# Reading a minibinder interface on a MarR regulator

An arginine stands on one side of our site, at the start of a helix, just beyond a short loop. It belongs to our target, a MarR family transcriptional regulator from Acidobacteriaceae. Every structure and binding change here comes from a prediction model, and nothing is measured.

Here is the target: MEIIVPSAKHIPELESHLGYWLRRVSNAVSGGFSRALHDKQTSVAEWALLRELHKRGKATSGELAAKMGLTRGAVSKIVDKLKAKGWVQAEGKEGDSRFRVLSLTRAGSRSLPVLAKIADRNDESFFECLSESERSIFRELLVKIAEHNRIHDVPTD

And here is the starting binder, a 92-residue helical protein: SERRRRIAARLRAVVERMKGYVAESPYREELAYEMEKAIFAIDNIEDAAEEPDFPDERFERAVENLVNSLLWQALFTGTPEEKEERRREILS

A model of the two together, with the target as the first chain:
Amino acid sequence: MEIIVPSAKHIPELESHLGYWLRRVSNAVSGGFSRALHDKQTSVAEWALLRELHKRGKATSGELAAKMGLTRGAVSKIVDKLKAKGWVQAEGKEGDSRFRVLSLTRAGSRSLPVLAKIADRNDESFFECLSESERSIFRELLVKIAEHNRIHDVPTD
Amino acid sequence: SERRRRIAARLRAVVERMKGYVAESPYREELAYEMEKAIFAIDNIEDAAEEPDFPDERFERAVENLVNSLLWQALFTGTPEEKEERRREILS
């Protein structure tokens, strides 16, 4: 969303825009999740990479970098942290991390349900003010808007 | 590339100044995650400036996304006059 520069003669009431409120709510939900992950010594970036590996089974760092829109260096840093935790392992040629195949360890696989539950509780807490019918309608409206604006793939962050 | 490095350096300076503005904002707790994302983004942009084969389209998108993040955060910092000054700084 482009921010409109206000002046005394313009009426750019940000609070009147649904996008303003959607972004504030989205930021709050994500912030709560990030804080809860930090309590588990995990970053959102680390969790996103774990989820991508779970989905793929195996992947090179190059494939992850391309998928996540990150540099190879950024992926390498995340991978190093996850390897230090014992959650990710690498197989293959030494000396060139771009060609090594990454996968979850048993510990990494066991960590995902724990982190996913944190995400579930966080989402539930932020939206508990809505009834089940209100949540259903809200979801339908969000999907409708996403489809209209050609937002197709569901992000994993 | 030299162009990408210049862009990254400029954006780093803006991010560092915005950290100060956000720290003094009454909305600092709400903005904490947005700032975390901005820091991750500028780190990635700096790394991308050193990768010769990083696609131009992805570099430009990363820059655009960071600028958008900073503009959003500026909405919650300072007086109306300060917000406008910060907006100009980010867009310059």

That arginine is the target's Arg72. Across the site lie its Arg23 and Arg24, and the binder's second and third helices span the surface between. Mutations always refer to the binder, and we compare each mutant with the working design, the best so far.

## The two arginine patches

We begin with W72E, and computed binding goes down sharply. The binder's Trp72, in helix 3, lies against the target's Tyr20, Arg23 and Arg24, whereas the mutant cannot be placed reliably. Glutamate might seem a natural partner for arginines, but it probably cannot replace the broad ring surface they rest on.

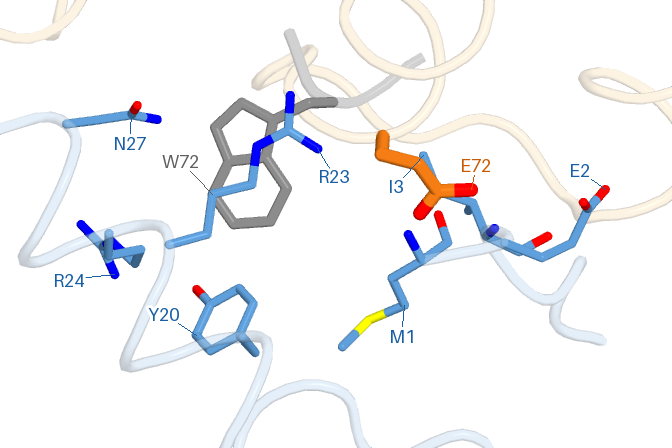
W72E is overlaid on the earlier pose near target Tyr20, Arg23 and Arg24, with the old side chain gray, the new one orange and target residues blue. In every panel, a dashed line is a polar contact in that particular model; the text counts only contacts that most of the models share.

D47F brings a large predicted gain. In helix 2, Asp47 touches the target's Thr71 and forms a salt bridge with its Lys77. Phenylalanine reaches both and also covers Gly73 and Ala74, small residues that plausibly leave room for a ring. The binder's Asp43 takes over the salt bridge, so the lysine keeps a partner, though a few contacts elsewhere drop away. This becomes the working design.

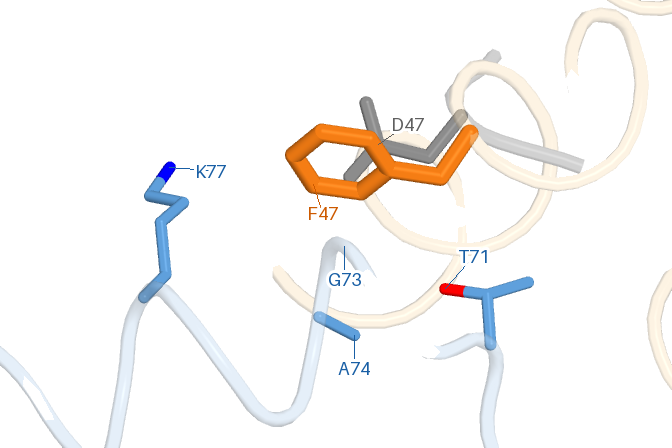
D47F is shown with target Thr71, Gly73, Ala74 and Lys77.

E34R+N68V+R87T is predicted to be severely damaging. The binder's Glu34 in helix 2 and Asn68 in helix 3 both hold the target's Arg23, by a salt bridge and a hydrogen bond; Arg87, in helix 4, has no lasting contact. The mutant has no dependable pose. Stripping Arg23 of these partners while adding a like charge is a likely cause, though we cannot separate the mutations.

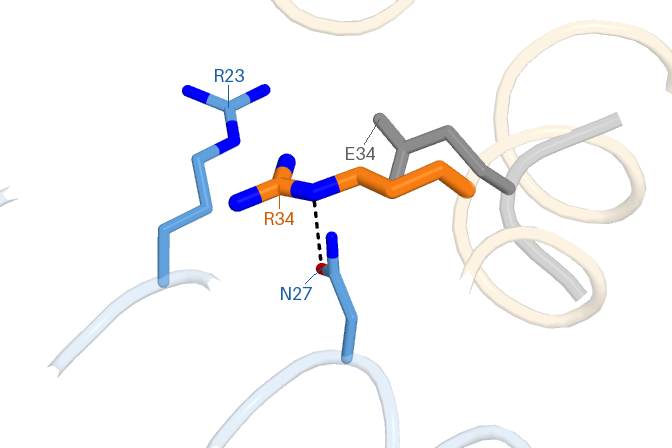
E34R is shown beside target Arg23 and Asn27.

## Helix 3 and the middle of the site

With R58Q+R61K+L75Y, all in helix 3, computed binding goes up. Gln58 gives up the arginine's hydrogen bond to the backbone of target Ala66 and only grazes Gly69. Position 61 makes no sustained contact either way. Tyr75, like the leucine before it, meets the target's Leu14. These contacts do not explain the gain, so we credit the set and carry it into the working design.

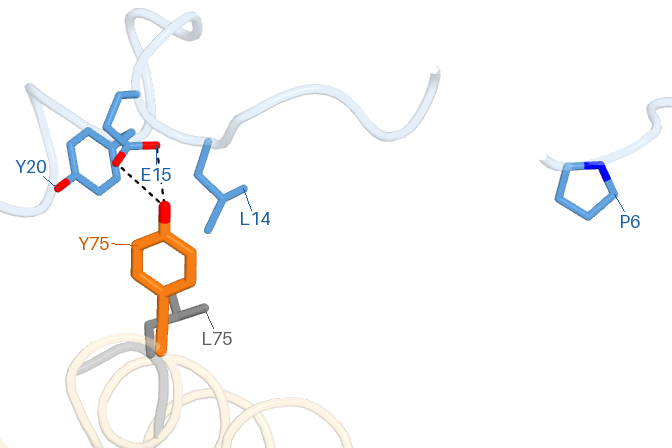
L75Y is shown among target Pro6, Leu14, Glu15 and Tyr20.

Y33T gives a predicted loss. The binder's Tyr33, in helix 2, stretches across the target's Ser30, Gly31, Ser34 and Val44. Threonine reaches only Ser30 and Gly31, and a new hydrogen bond from binder Glu34 to target Asn27 does not compensate. The long ring's coverage seems to matter.

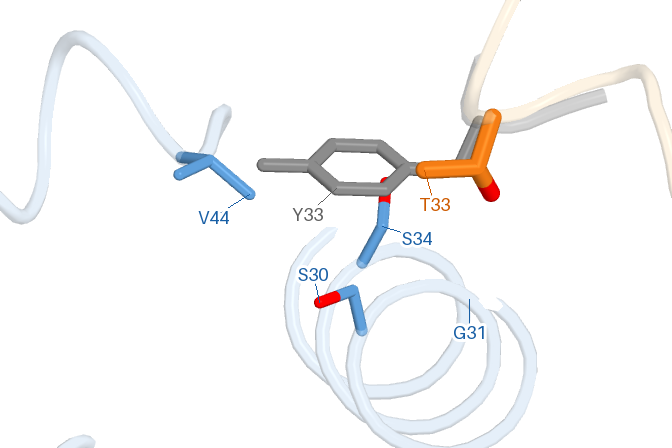
Y33T is shown against target Ser30, Gly31, Ser34 and Val44.

For K37H+N44W+N68W, computed binding falls steeply. In helix 2, Lys37 only brushes the target's Asn27, but Asn44 hydrogen-bonds to both the backbone and side chain of target Thr71. Asn68, again, bonds to Arg23. No convincing complex emerges, perhaps because bulky tryptophans cannot fit where the asparagines make close polar contacts.

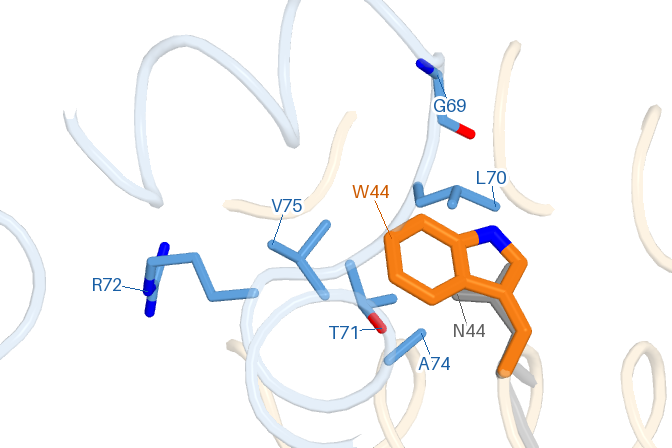
N44W is overlaid on the earlier pose near target Leu70, Thr71 and Ala74.

Y33V+F47H+Y75M is predicted to be damaging. Val33 picks up the target's Asn27 but loses Ser34 and Val44. His47 keeps Thr71 and Gly73 but loses Ala74 and Lys77, while Met75 still meets Leu14. Smaller side chains at 33 and 47 cover less of their patches, which may account for the loss.

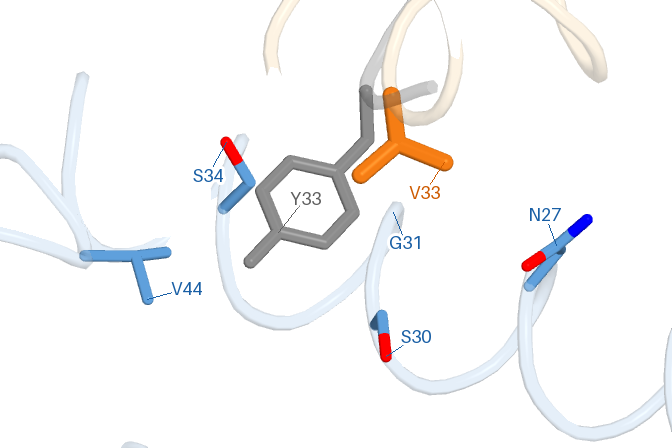
Y33V is shown with target Asn27, Ser30, Gly31, Ser34 and Val44.

## The binder's loops and the Thr71 region

Y27W+F54H+Y75R produces a large predicted loss. Of the binder's loop residues, Tyr27 skims the target's Arg24 and Phe54 rests against its Leu70 and Thr71; Tyr75 sits by Leu14. The mutant's placement is uncertain. Putting polar or charged groups beside those leucines could be costly, but no single mutation can be blamed.

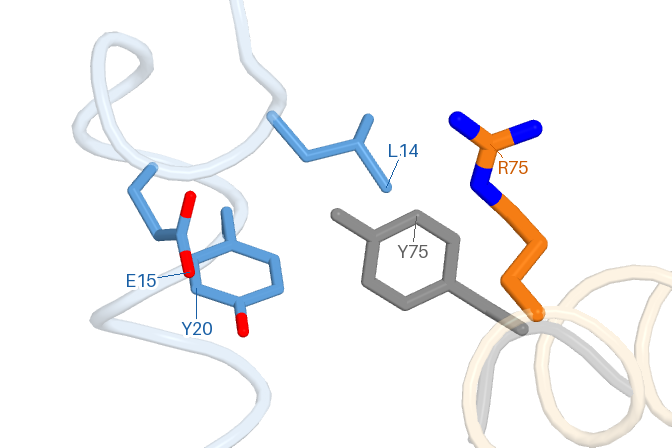
Y75R is shown near target Leu14, Glu15 and Tyr20.

F47Y is predicted to be tolerated, with essentially no change. Tyrosine still covers the target's Thr71, Gly73 and Ala74, although the Lys77 contact goes. The shared ring appears to do the work, and the working design keeps phenylalanine.

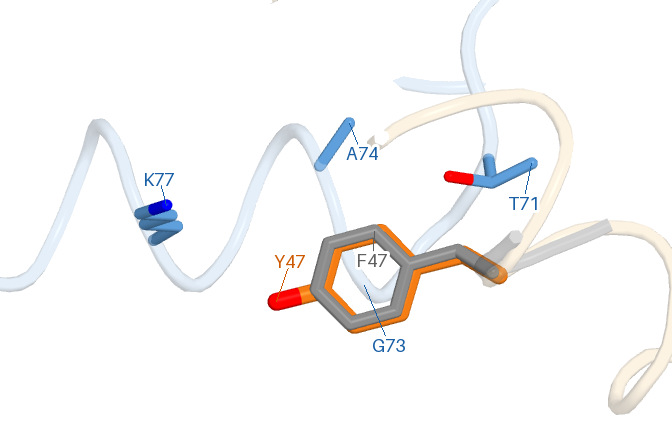
F47Y is shown with target Thr71, Gly73, Ala74 and Lys77.

With E51R, computed binding drops a long way. Glu51, in the loop after binder helix 2, lies along the target's Thr71 and Arg72 and hydrogen-bonds to the backbone of Arg72 and Gly73. Exposed backbone NH groups at the start of a helix welcome a carboxylate. Arginine cannot accept those bonds, which may be why the mutant finds no settled pose.

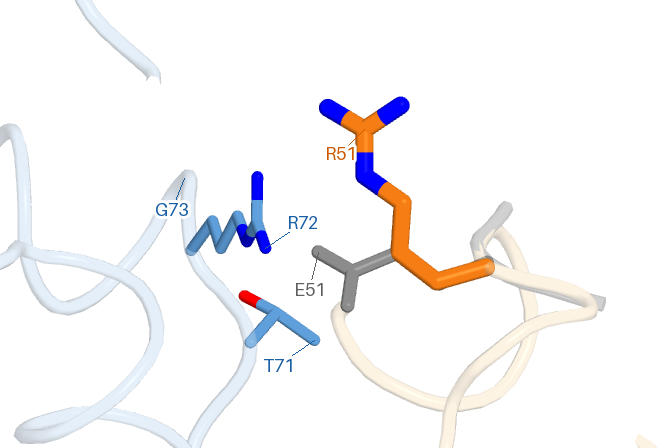
E51R is shown beside target Thr71, Arg72 and Gly73.

## The acidic side chains

E30R+E36K+Y75F is predicted to be very damaging. In binder helix 2, Glu30 pairs with the target's Arg24, and Glu36 hydrogen-bonds to its Ser34 and His38. The mutant yields no trustworthy pose. The charge reversals look more suspect than the hydroxyl lost beside Leu14, but that is an inference.

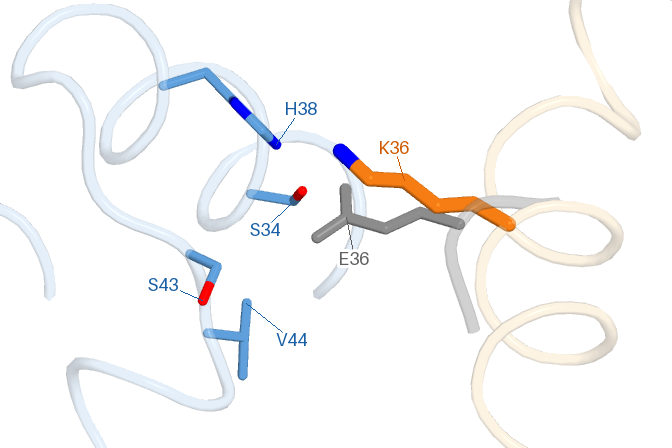
E36K is shown with target Ser34, His38, Ser43 and Val44.

E36M, on its own, also gives a large predicted loss. Methionine is about as long as glutamate but is a poor hydrogen-bond partner for the target's Ser34 and His38, and the model cannot dock this mutant with confidence. So removing the carboxylate appears to be enough, even without a positive charge.

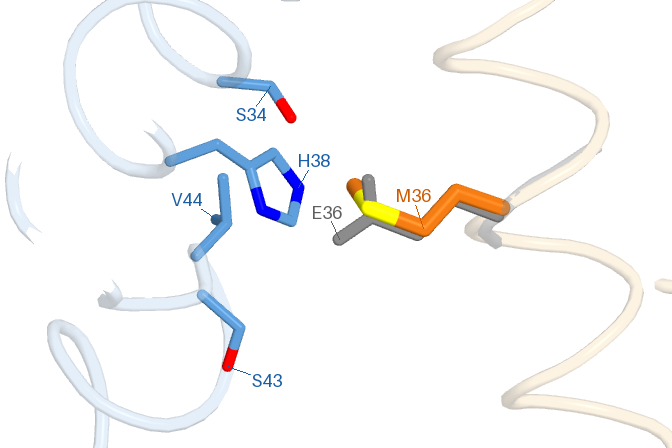
E36M is overlaid on the earlier pose near target Ser34 and His38.

E51K sends computed binding far down, again without a reliable pose. Like arginine, lysine cannot accept hydrogen bonds from the target's backbone, and it brings positive charge toward target Arg72. Both results suggest that this position needs its acid.

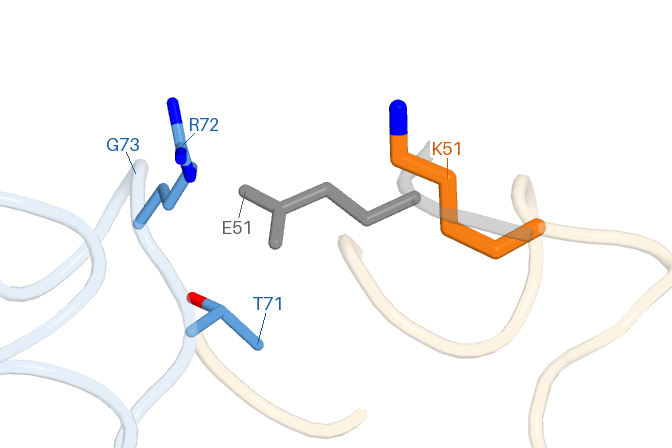
E51K is shown beside target Thr71, Arg72 and Gly73.

Y33F+E34H+D53S brings a heavy predicted loss. Phe33 trades the target's Val44 for Asp157. His34 bonds to target Asn27 instead of Arg23, which also loses its bond from binder Asn68. In the binder's loop, Ser53 barely reaches target Arg72, where aspartate forms a salt bridge. The new contacts apparently cannot repay the pairings lost on both sides of the site.

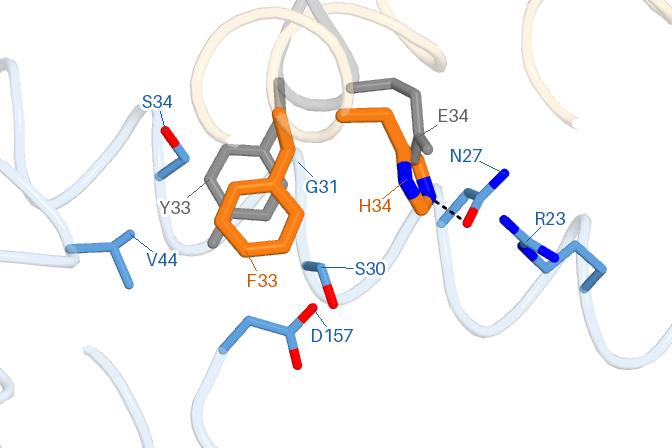
Y33F+E34H is shown with target Arg23, Asn27, Ser30, Ser34, Val44 and Asp157.

E34V+E36Y+N44K is predicted to be highly damaging. These helix 2 mutations replace the partners of the target's Arg23, Ser34, His38 and Thr71 all at once. No credible pose remains, and we cannot apportion the damage.

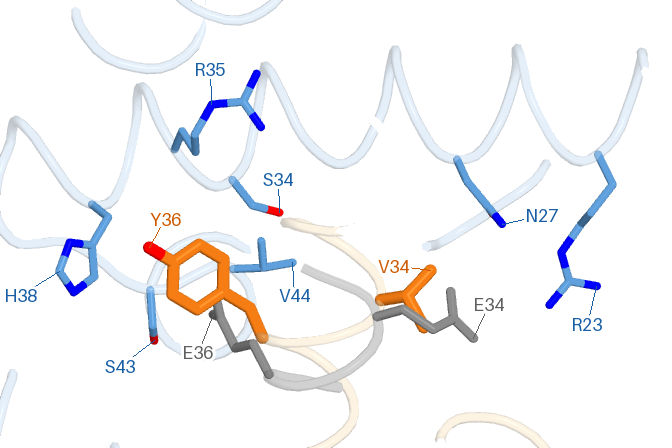
E34V+E36Y is shown with target Arg23, Asn27, Ser34 and His38.

## The start of helix 2 and its loop

For E29F+E30L+E36R, computed binding goes down a great deal. Phe29 loses the glutamate's faint contact with target Arg35, and Leu30 cannot form the salt bridge to Arg24. Arg36 still bonds to Ser34 but not His38. Other contacts with the target's Val44, Arg23 and Arg24 vanish too, suggesting a wider loosening.

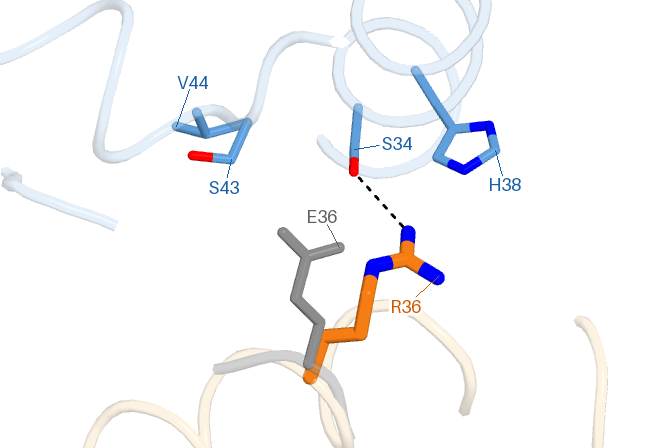
E36R is shown with target Ser34, His38, Ser43 and Val44.

Y27I gives a predicted loss. The tyrosine only skims the target's Arg24, and isoleucine makes no persistent contact. So small a difference hardly explains the result; the ring may help shape the binder's loop.

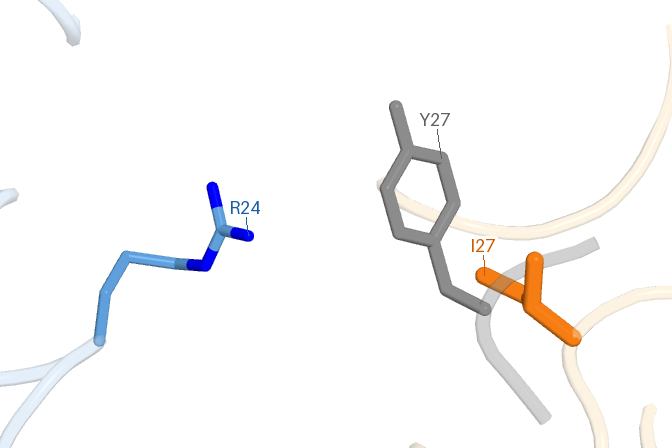
Y27I is shown near target Arg24.

## What the target wants

The best design overall carries D47F+R58Q+R61K+L75Y, with a confidently modelled interface and a large predicted gain over the start.

Its sequence is: SERRRRIAARLRAVVERMKGYVAESPYREELAYEMEKAIFAIDNIEFAAEEPDFPDEQFEKAVENLVNSLLWQAYFTGTPEEKEERRREILS

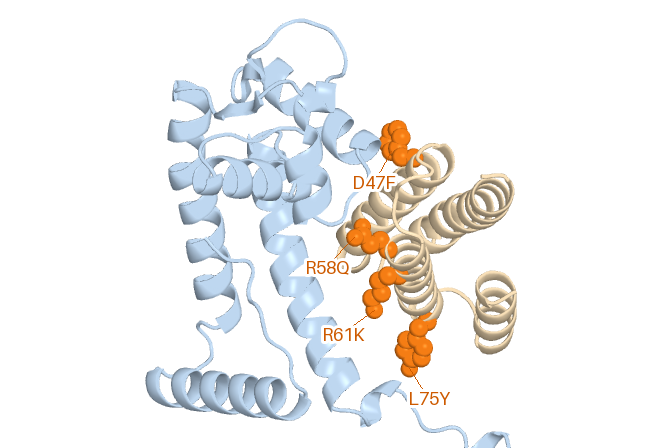
The final complex shows the target in pale blue, the binder in pale orange and the changed side chains as orange spheres.

The predictions favor aromatic rings at particular binder positions: phenylalanine or tyrosine at 47 over the target's Gly73 and Ala74, tyrosine at 33 across Ser30 to Ser34 and Val44, and tryptophan at 72 against Tyr20, Arg23 and Arg24. They also prefer tyrosine to isoleucine at 27. Tyr75 beside target Leu14 is supported only as part of a set.

Around those rings, they favor glutamate at 36 for the target's Ser34 and His38, and at 51 for its backbone at Arg72 and Gly73. Combined mutants, less decisively, support acids at 30, 34 and 53 facing the target's arginines, and asparagines at 44 and 68 for its Thr71 and Arg23.

They disfavor swapping these acids for positive or nonpolar side chains, and shrinking the rings. Even beside an arginine, an acid is not automatically the best choice: at 72, the predictions much prefer the ring.